# Nanobody substitutions against a bacterial DUF2620 domain-containing protein

Target, a bacterial DUF2620 domain-containing protein: MKKIVIGGQIDKNEVKDLVEKFSEGQFEIDIKSDLDAAMAVKSGQADYYVGACNTGGGGALAMALALLGRENCVTVSMPGNVMPEAEIRENVQSGKTAFGFTAQHKETVIPIIMDELKKTII

Starting nanobody, numbered sequentially along the chain: QVQLVESGGGLVQPGGSLRLSCVDSRSTFINVVLNWYRQAPGKERELVAALYDDGQTAYADSVKGRFTISRDNAKNTVYLQMRDLKPEDTAVYYCNLIDLIRQTLGPWGQGTQVTVSS

Folding the sequences together gives this model.
Amino acid sequence: MKKIVIGGQIDKNEVKDLVEKFSEGQFEIDIKSDLDAAMAVKSGQADYYVGACNTGGGGALAMALALLGRENCVTVSMPGNVMPEAEIRENVQSGKTAFGFTAQHKETVIPIIMDELKKTII
Amino acid sequence: QVQLVESGGGLVQPGGSLRLSCVDSRSTFINVVLNWYRQAPGKERELVAALYDDGQTAYADSVKGRFTISRDNAKNTVYLQMRDLKPEDTAVYYCNLIDLIRQTLGPWGQGTQVTVSS
């Protein structure tokens, strides 16, 4: 069973609840500190990192950038700017493992990310 | 261009203390996360401490309670205070930063050697 860790700076419980809702029981989900979440993905203890911050910049993904590398991370929203749905789907399909976004947009981006991640089971 | 210079390493006995310094005279630490890494011989470089732009800190489990990251904005310097040093802390220590705007790591410096041996 694939594992998703919730990191980031804020709204961890709300992000977890949305990820659980749209996972439909197909993922094991844990909340961790930003560092521990990134470490879990780096070590293979978890498969994906999902995290929110008040800004869309590097804040949600700081430890993921440091430990997993920029090529494995994607910011899918910033204040006032949500990545188009098709582009979010392309980034998940390309094999990104860490997803960061502005907490204000969690209800918009999480369903799209989870829809694509569920396609990777099997 | 960011140019980070580490200093303060040395030879110390188990249980001893050292304070590492990292300075960049060509830039200020704005919109960055400041990090300390270490690399022991034959091992991958590992992150040991981070200081976020809002003042939050994070530490690897192996150093929690023994290491403290801090900064002095007036001197444009980041520190790693290491206490209760153990032989397994022996490594080259590097500072680095994450540019939160560009979402990139800065370049690596030469590092500073810490050796914990009796």
């Amino acid at each position: 069973m694939k594992k998703i860790v919730i990191g980031g700076q804020i709204d961890k419980n709300e992000v977890k609840d949305l990820v659980e809702k749209f996972s439909e029981g197909q993922f094991e989900i844990d909340i961790k500190s930003d560092l521990d979440a990134a470490m879990a993905v780096k070590s293979g203890q978890a498969d994906y990192y999902v995290g929110a911050c008040n800004t869309g910049g590097g804040g949600a993904l700081a430890m993921a950038l440091a430990l997993l590398g920029r090529e494995n991370c994607v910011t899918v929203s910033m204040p006032g700017n949500v990545m188009p749905e098709a582009e979010i789907r392309e980034n998940v399909q390309s094999g990104k493992t860490a997803f960061g976004f502005t907490a204000q947009h969690k209800e918009t981006v999480i369903p799209i990310i989870m829809d694509e991640l569920k396609k990777t089971i099997i | 261009q960011v140019q980070l210079v580490e200093s303060g390493g040395g030879l110390v006995q188990p249980g001893g203390s050292l304070r590492l310094s990292c300075v960049d005279s060509r830039s200020t630490f704005i919109n960055v996360v400041l990090n300390w890494y270490r690399q022991a011989p034959g091992k991958e470089r590992e992150l040991v401490a981070a200081l976020y732009d809002d003042g939050q800190t994070a530490y690897a489990d192996s150093v929690k309670g023994r290491f403290t990251i801090s900064r002095d904005n007036a001197k444009n310097t980041v520190y790693l205070q290491m206490r209760d040093l153990k032989p397994e802390d022996t490594a080259v220590y590097y500072c680095n930063l994450i540019d939160l705007i560009r979402q990139t790591l800065g370049p690596w410096g030469q590092g500073t050697q810490v050796t914990v041996s009796s």

All structures and binding outcomes here are computed predictions, and none has been checked by experiment.

## 1. V33W/I98W

The binder's Val33, in CDR1, grazes target Ala62 and Met63, while Ile98, in CDR3, rests against Ala62 and Ala66 of the same helix. With tryptophan at both positions, computed binding falls sharply, and no reliable complex emerges. Two large indole rings probably crowd this helix face, although either could be responsible alone.

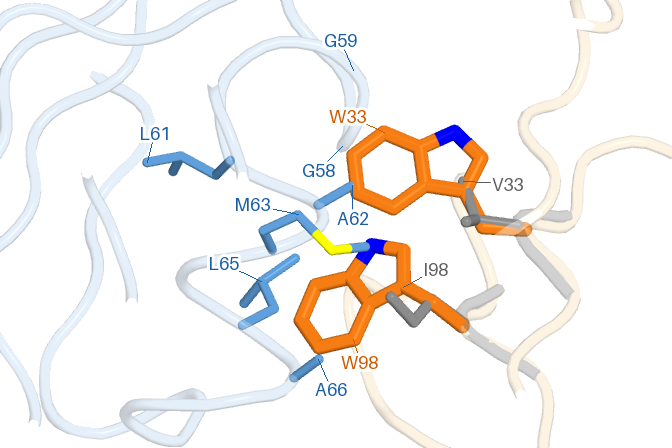
V33W/I98W overlaid on the parent's pose near target Ala62, Met63 and Ala66, with old side chains gray, new ones orange and target residues blue. Here and below, any dashes link polar atoms that lie close in one sampled model; the text goes by what most predictions agree on, which may be fewer bonds.

## 2. N35I/L100I/T104R

Binder Asn35 (CDR1) lightly touches target Met63; in CDR3, Leu100 lies against Gly58 and Thr104 brushes Arg70. The mutant is a better predicted binder and becomes the parent sequence. Ile35 grazes Met63 and Ala66, Ile100 keeps the Gly58 contact, and Arg104 leans on Arg70 despite their like charges. Replacing an amide with a hydrocarbon beside a nonpolar helix face may help, but the three effects cannot be separated.

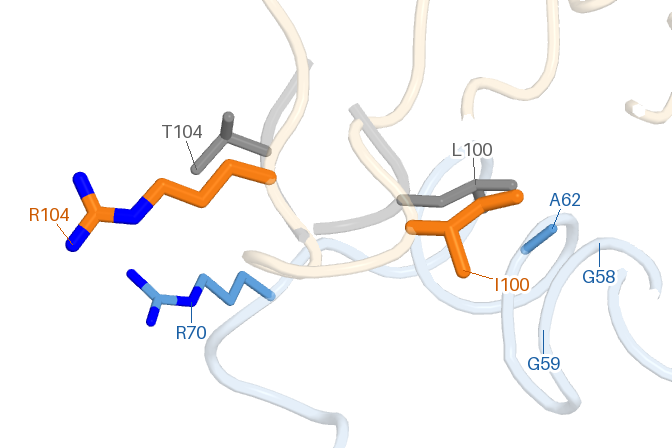
L100I and T104R with target Gly58, Gly59, Ala62 and Arg70.

## 3. Y52L/D53Y

In the binder's CDR2, Tyr52 contacts target Gln9 and Met63 and hydrogen-bonds to Asp34, whereas Asp53 has no steady partner. Predicted binding is greatly reduced, and the mutant cannot be placed with confidence. Leucine has neither the ring nor the hydroxyl of tyrosine, making position 52 the likelier cause.

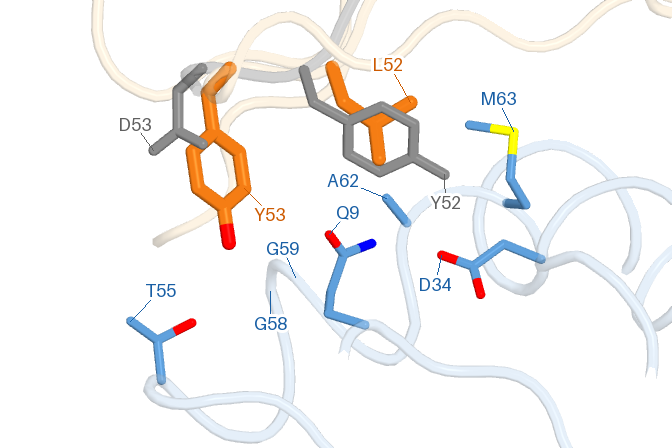
Y52L/D53Y near target Gln9, Asp34, Thr55 and Met63.

## 4. A58I/Y59R/R104K

Binder Ala58 (CDR2) sits against target Leu35, which Tyr59 only skims, and Arg104 lies along Arg70. Computed binding goes down, so the parent sequence stays. Ile58 reaches target Asp34, Leu35 and Met63, and binder Tyr52 gains Ala62; Arg59 still skims Leu35, while Lys104 largely loses Arg70. The contacts do not readily explain the decline, but they show that touching more of the target need not improve a design.

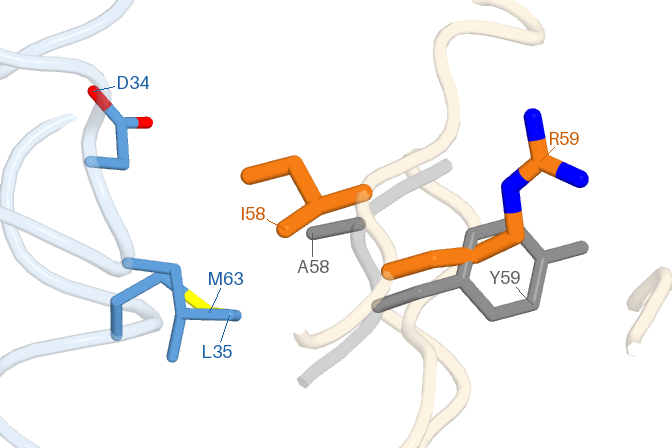
A58I and Y59R beside target Asp34, Leu35 and Met63.

## 5. A50M/Y52L

Binder Ala50 (CDR2) and Tyr52 both meet target Met63, with the tyrosine also engaging Gln9 and Asp34. This mutant is a far poorer predicted binder, with no dependable pose. Loss of the tyrosine is again suspect, and a long methionine may not fit where alanine already reaches the target.

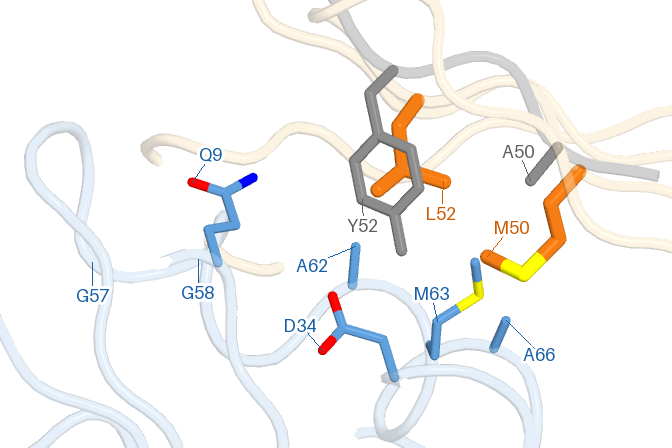
A50M/Y52L near target Gln9, Asp34, Ala62 and Met63.

## 6. Y52S/R102D/Q103E

Besides Tyr52, these substitutions replace two CDR3 residues of the binder: Arg102, which grazes target Arg70, and Gln103, which lies against Leu65 and hydrogen-bonds to Thr75. Computed binding drops steeply, leaving the binding mode unresolved. Serine is probably too short to reproduce the tyrosine's contacts, and glutamate puts a charge beside a leucine, so both hydrogen-bonding sites may suffer.

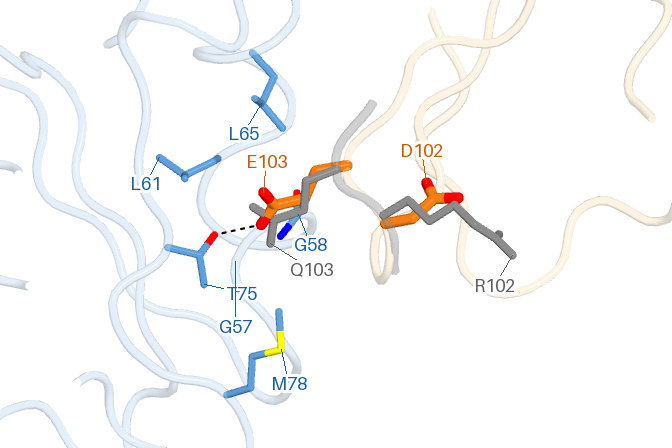
R102D and Q103E with target Leu61, Leu65, Thr75 and Met78.

## 7. D53R/Y59L

Binder Asp53 makes no consistent target contact, and Tyr59 just reaches target Leu35. Predicted binding is essentially unchanged, and the parent sequence is kept. Arg53 brushes target Thr55, while Leu59 remains at the fringe of Leu35. Tolerance of both a charge reversal and the loss of a ring suggests that these positions are peripheral.

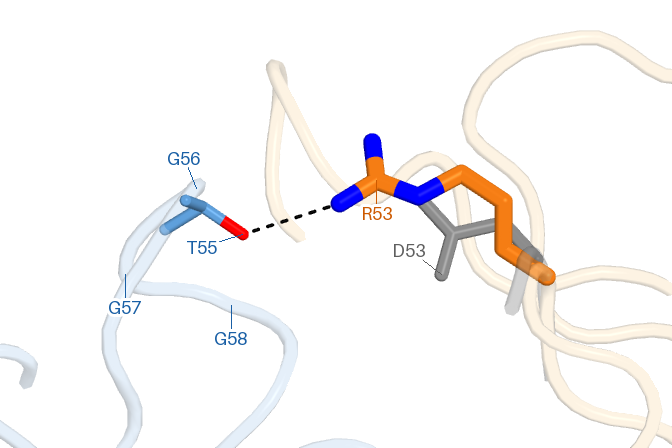
D53R beside the target loop from Thr55 to Gly58.

## 8. I101P/R102D

In the binder's CDR3, Ile101 has no stable contact with the target, and Arg102 lightly touches target Arg70. Computed binding goes up, and both substitutions enter the parent sequence. The contacts hardly change: Pro101 stays clear of the target and Asp102 only grazes Arg70. Proline may stiffen the loop, or removing a positive charge near Arg70 may ease repulsion. The gain also suggests that R102D was not the main problem in mutant 6.

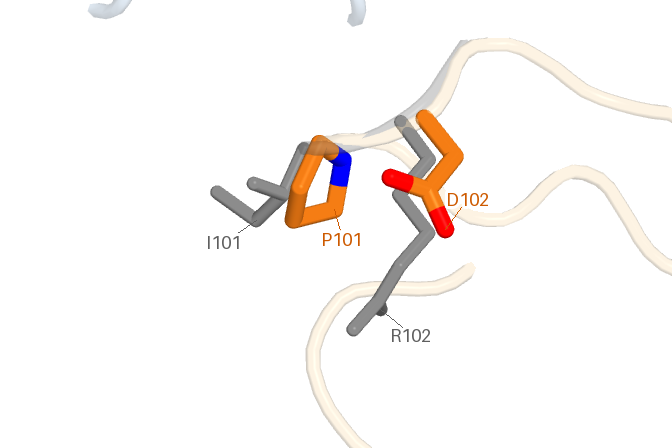
I101P/R102D, with no target residue near enough to be drawn.

## 9. A50L/Y59W/D102Y

Binder Ala50 contacts target Met63, while Tyr59 and Asp102 skim Leu35 and Arg70, respectively. Enlarging all three gives a much poorer predicted binder with no trustworthy pose. Since the other two positions are marginal and have accepted changes, crowding between Leu50 and Met63 is a plausible cause, though it is not isolated.

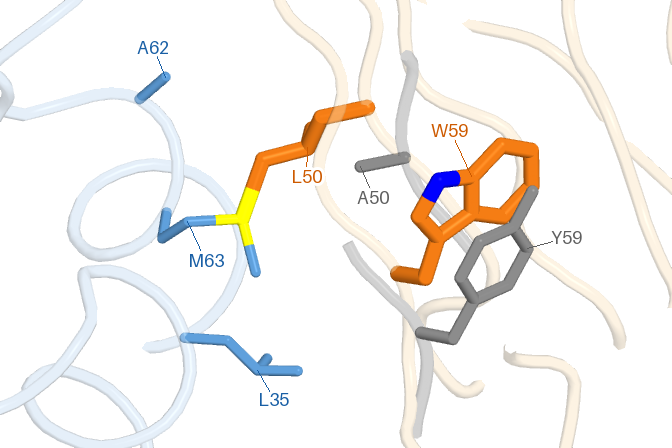
A50L and Y59W near target Leu35, Ala62 and Met63.

## 10. A58D/I98V/D102E

Binder Ala58 adjoins target Leu35, Ile98 spans Ala62, Leu65 and Ala66, and Asp102 brushes Arg70. Predicted binding is reduced. Asp58 keeps the Leu35 contact and adds hydrogen bonds to target Ser33 and the Leu35 backbone, while Glu102 stays marginal. Binder Ile35 and Tyr52 also settle against Met63 and Asp34, respectively. Val98, however, retains only Ala62. Lost nonpolar coverage of the helix, or an added acid near target Asp34, may outweigh the gains.

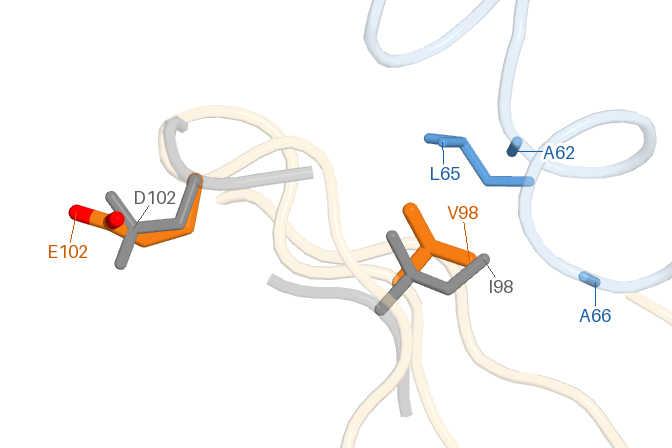
I98V and D102E with target Ala62, Leu65 and Ala66.

## 11. V33F/D102S/R104S

Binder Val33 now rests on target Ala62, Asp102 grazes Arg70, and Arg104 presses against that same arginine. Predicted binding is improved, making this mutant the parent sequence. Phe33 covers both Ala62 and Met63, while binder Leu47 and Ala50 draw back from Met63. Both serines touch Arg70 only lightly. The phenyl ring probably suits the nonpolar helix face, and removing Arg104 may relieve charge repulsion.

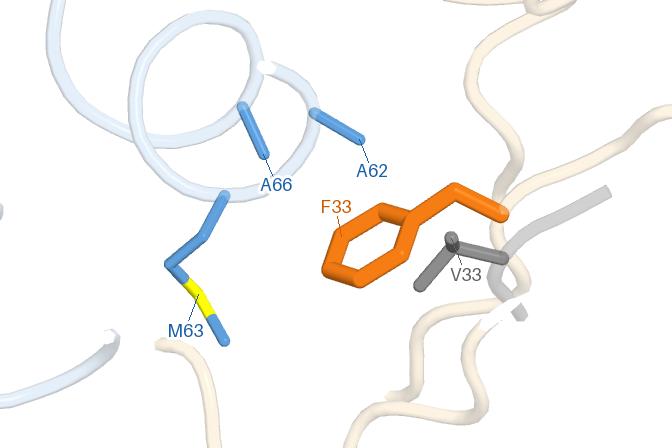
V33F against target Ala62, Met63 and Ala66.

## 12. A50G/Y52H/D54N

In the binder's CDR2, Ala50 now just grazes target Met63 and Asp54 skims Gln9. Tyr52 contacts Gln9, Asp34 and Met63, hydrogen-bonding to Asp34. Computed binding goes down markedly, and no credible pose is found. Histidine is aromatic but shorter and more polar than tyrosine, so it may fail to bridge these partners; glycine could also loosen CDR2.

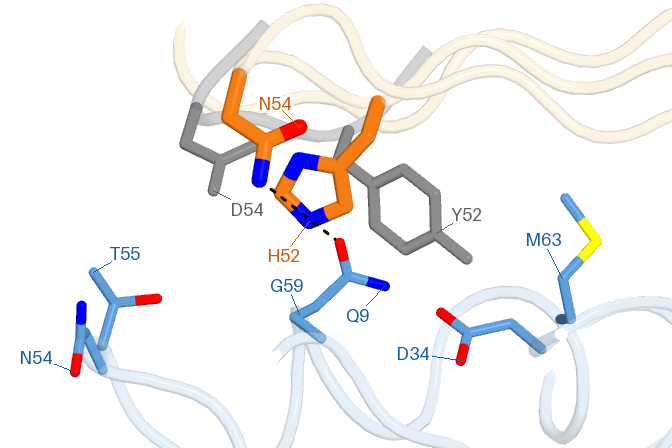
Y52H and D54N near target Gln9, Asp34, Thr55 and Met63.

## 13. F33V/I35N/Q103E

Binder Phe33 covers target Ala62 and Met63, Ile35 brushes Ala66, and Gln103 engages Leu65 and Thr75. The mutant is a far poorer predicted binder. Val33 reaches only Ala62 and Asn35 grazes Met63, while Glu103 preserves the glutamine's contacts. Binder Leu47 and Ala50 return to Met63, and the Ser102 backbone hydrogen-bonds to Arg70. However, in the binder's framework, Tyr37 loses its hydrogen bond to the Ala66 backbone and Leu47 loses Leu67. The two CDR1 reversions may shift the nanobody on the helix, and the charge at 103 could add a penalty.

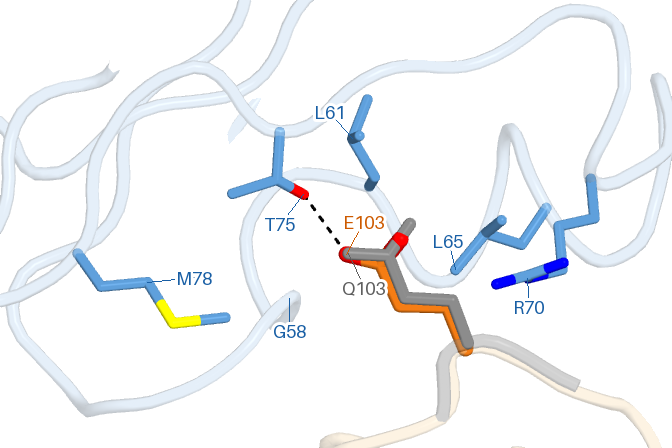
Q103E among target Leu61, Leu65, Arg70 and Thr75.

## 14. I35N/Q103N

Binder Ile35 lightly touches target Ala66, and Gln103 lies against Leu65 while hydrogen-bonding to Thr75. With asparagine at both positions, predicted binding is severely reduced and the pose becomes uncertain. Asn103, one methylene shorter, may not reach Thr75, and Asn35 returns a polar group to a nonpolar surface.

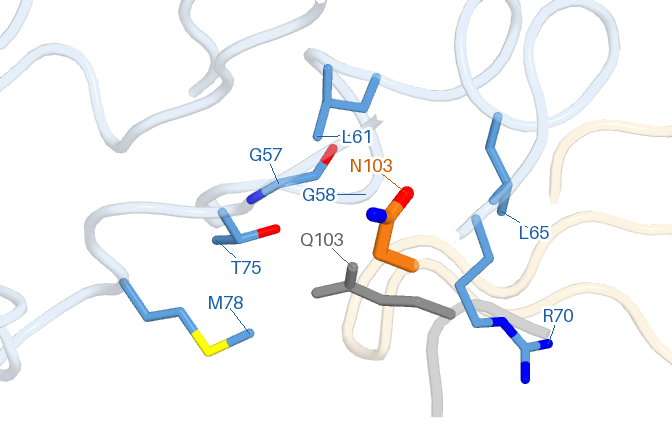
Q103N near target Leu61, Leu65, Arg70 and Thr75.

## 15. Y52H/S104A

Binder Tyr52 bridges target Gln9, Asp34 and Met63, whereas Ser104 merely brushes Arg70. Computed binding falls a long way, with no convincing complex. Because S104A is a small change at a marginal contact, this mutant points strongly to a need for the tyrosine.

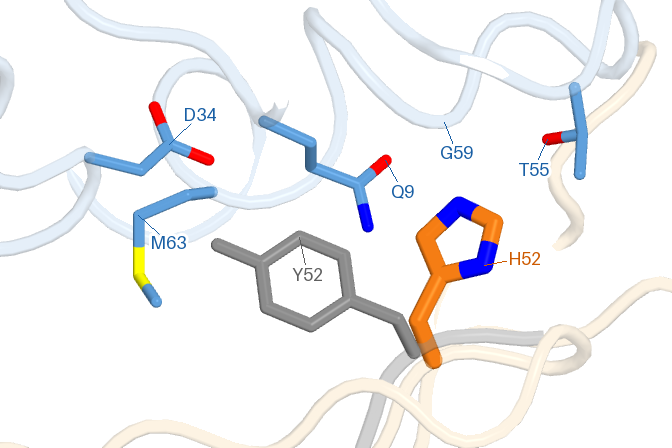
Y52H overlaid on the parent's pose near target Gln9, Asp34 and Met63.

## 16. F33V/Q103L

Binder Phe33 lies across target Ala62 and Met63, and Gln103 meets Leu65 and Thr75. The result is a much poorer predicted binder. Leu103 contacts Gly58, Leu61 and Leu65 but cannot hydrogen-bond to Thr75. Val33 keeps only Ala62, and although binder Ala50 regains Met63, Tyr37 loses its bond to the Ala66 backbone. Extra nonpolar contact at 103 apparently cannot offset the loss of the ring and these hydrogen bonds.

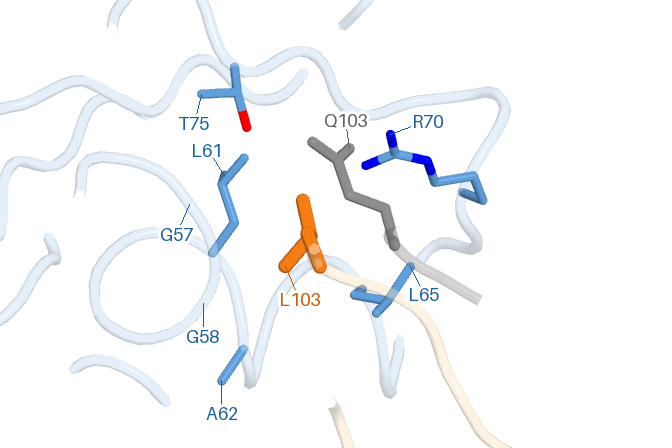
Q103L with target Gly58, Leu61, Leu65 and Thr75.

## 17. Y52A/S102L/Q103R

Binder Tyr52 and Gln103 supply the hydrogen bonds to target Asp34 and Thr75, and Ser102 skims Arg70. Predicted binding is greatly reduced, and the mutant has no well-defined placement. Alanine removes nearly all of the tyrosine side chain, while arginine brings length and charge beside target Leu65. Either change might suffice.

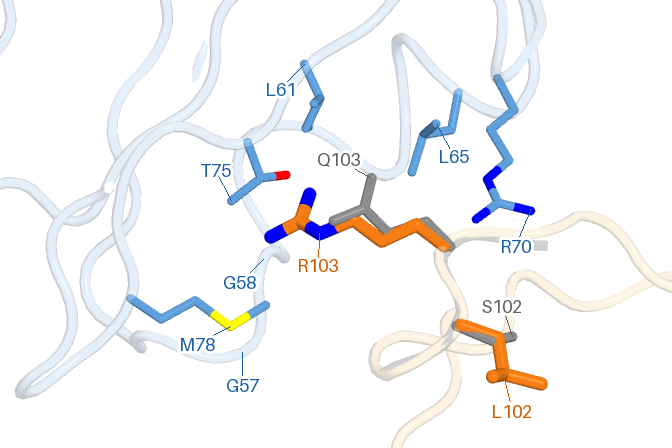
S102L and Q103R overlaid on the parent's pose near target Leu65, Arg70 and Thr75.

## 18. F33V/D53K

Binder Phe33 contacts target Ala62 and Met63, and Asp53 grazes Thr55. Computed binding goes down. Val33 again holds only Ala62, binder Leu47 and Ala50 move back against Met63, and Lys53 finds no steady partner. Since a positive charge at 53 was tolerated in mutant 7, losing the phenyl ring is the likelier cause. The steeper declines of mutants 13 and 16 then suggest that their other substitutions carry costs of their own.

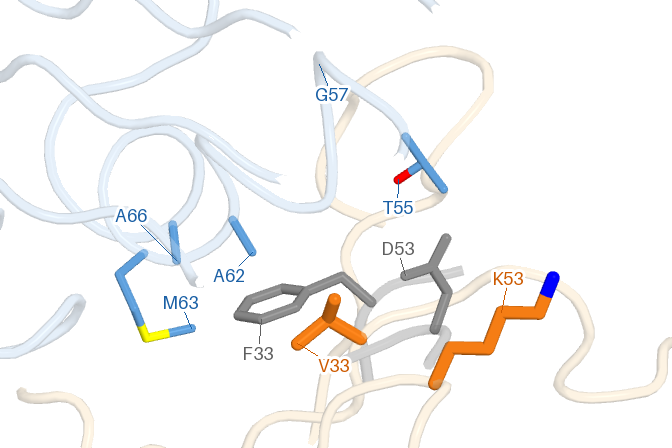
F33V/D53K near target Thr55, Ala62, Met63 and Ala66.

## The best design and the target's preferences

The best design is mutant 11, which carries V33F/N35I/L100I/I101P/R102S/T104S relative to the start. It is a far better predicted binder than the starting nanobody, and its interface is modelled with confidence.

Final sequence: QVQLVESGGGLVQPGGSLRLSCVDSRSTFINVFLIWYRQAPGKERELVAALYDDGQTAYADSVKGRFTISRDNAKNTVYLQMRDLKPEDTAVYYCNLIDIPSQSLGPWGQGTQVTVSS

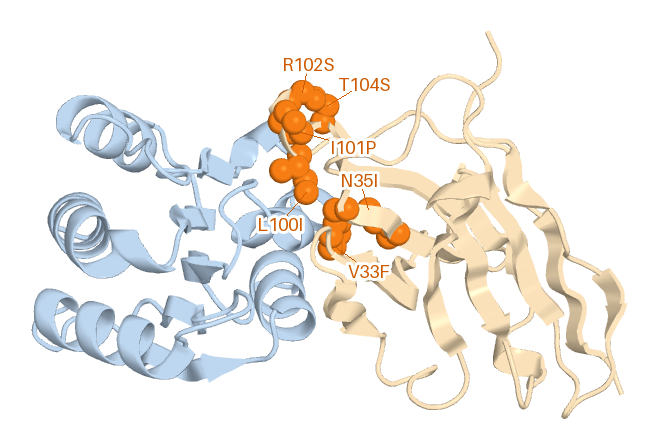
The final complex, with the target pale blue, the binder pale orange and side chains that differ from the start as orange spheres.

The predictions favor well-fitted nonpolar coverage of the target helix from Ala62 to Leu67. In the binder, this means phenylalanine at 33 over Ala62 and Met63, isoleucine at 98 against Leu65 and Ala66, and probably isoleucine at 35. Framework Leu47 contacts target Leu35 and Leu67, and Ile100 covers the loop at Gly57 and Gly58.

They also favor keeping the binder's hydrogen bonds: Tyr52 to target Asp34, Gln103 to Thr75, and Tyr37 to the Ala66 backbone. Every mutant replacing Tyr52 or Gln103 is a far poorer predicted binder, although each carries other substitutions too. Near target Arg70, the preferred CDR3 has proline at 101 and small, neutral serines at 102 and 104, while positions 53 and 59 appear more permissive. Binder Asp61 remains close to the like-charged target Asp36, and changing it is untested.

The predictions disfavor paired tryptophans at 33 and 98 and, more tentatively, bulk at 50, a shorter side chain at 98, and isoleucine or aspartate at 58. Above all, they argue against trading the tyrosine at 52 or the glutamine at 103 for a similar-looking residue.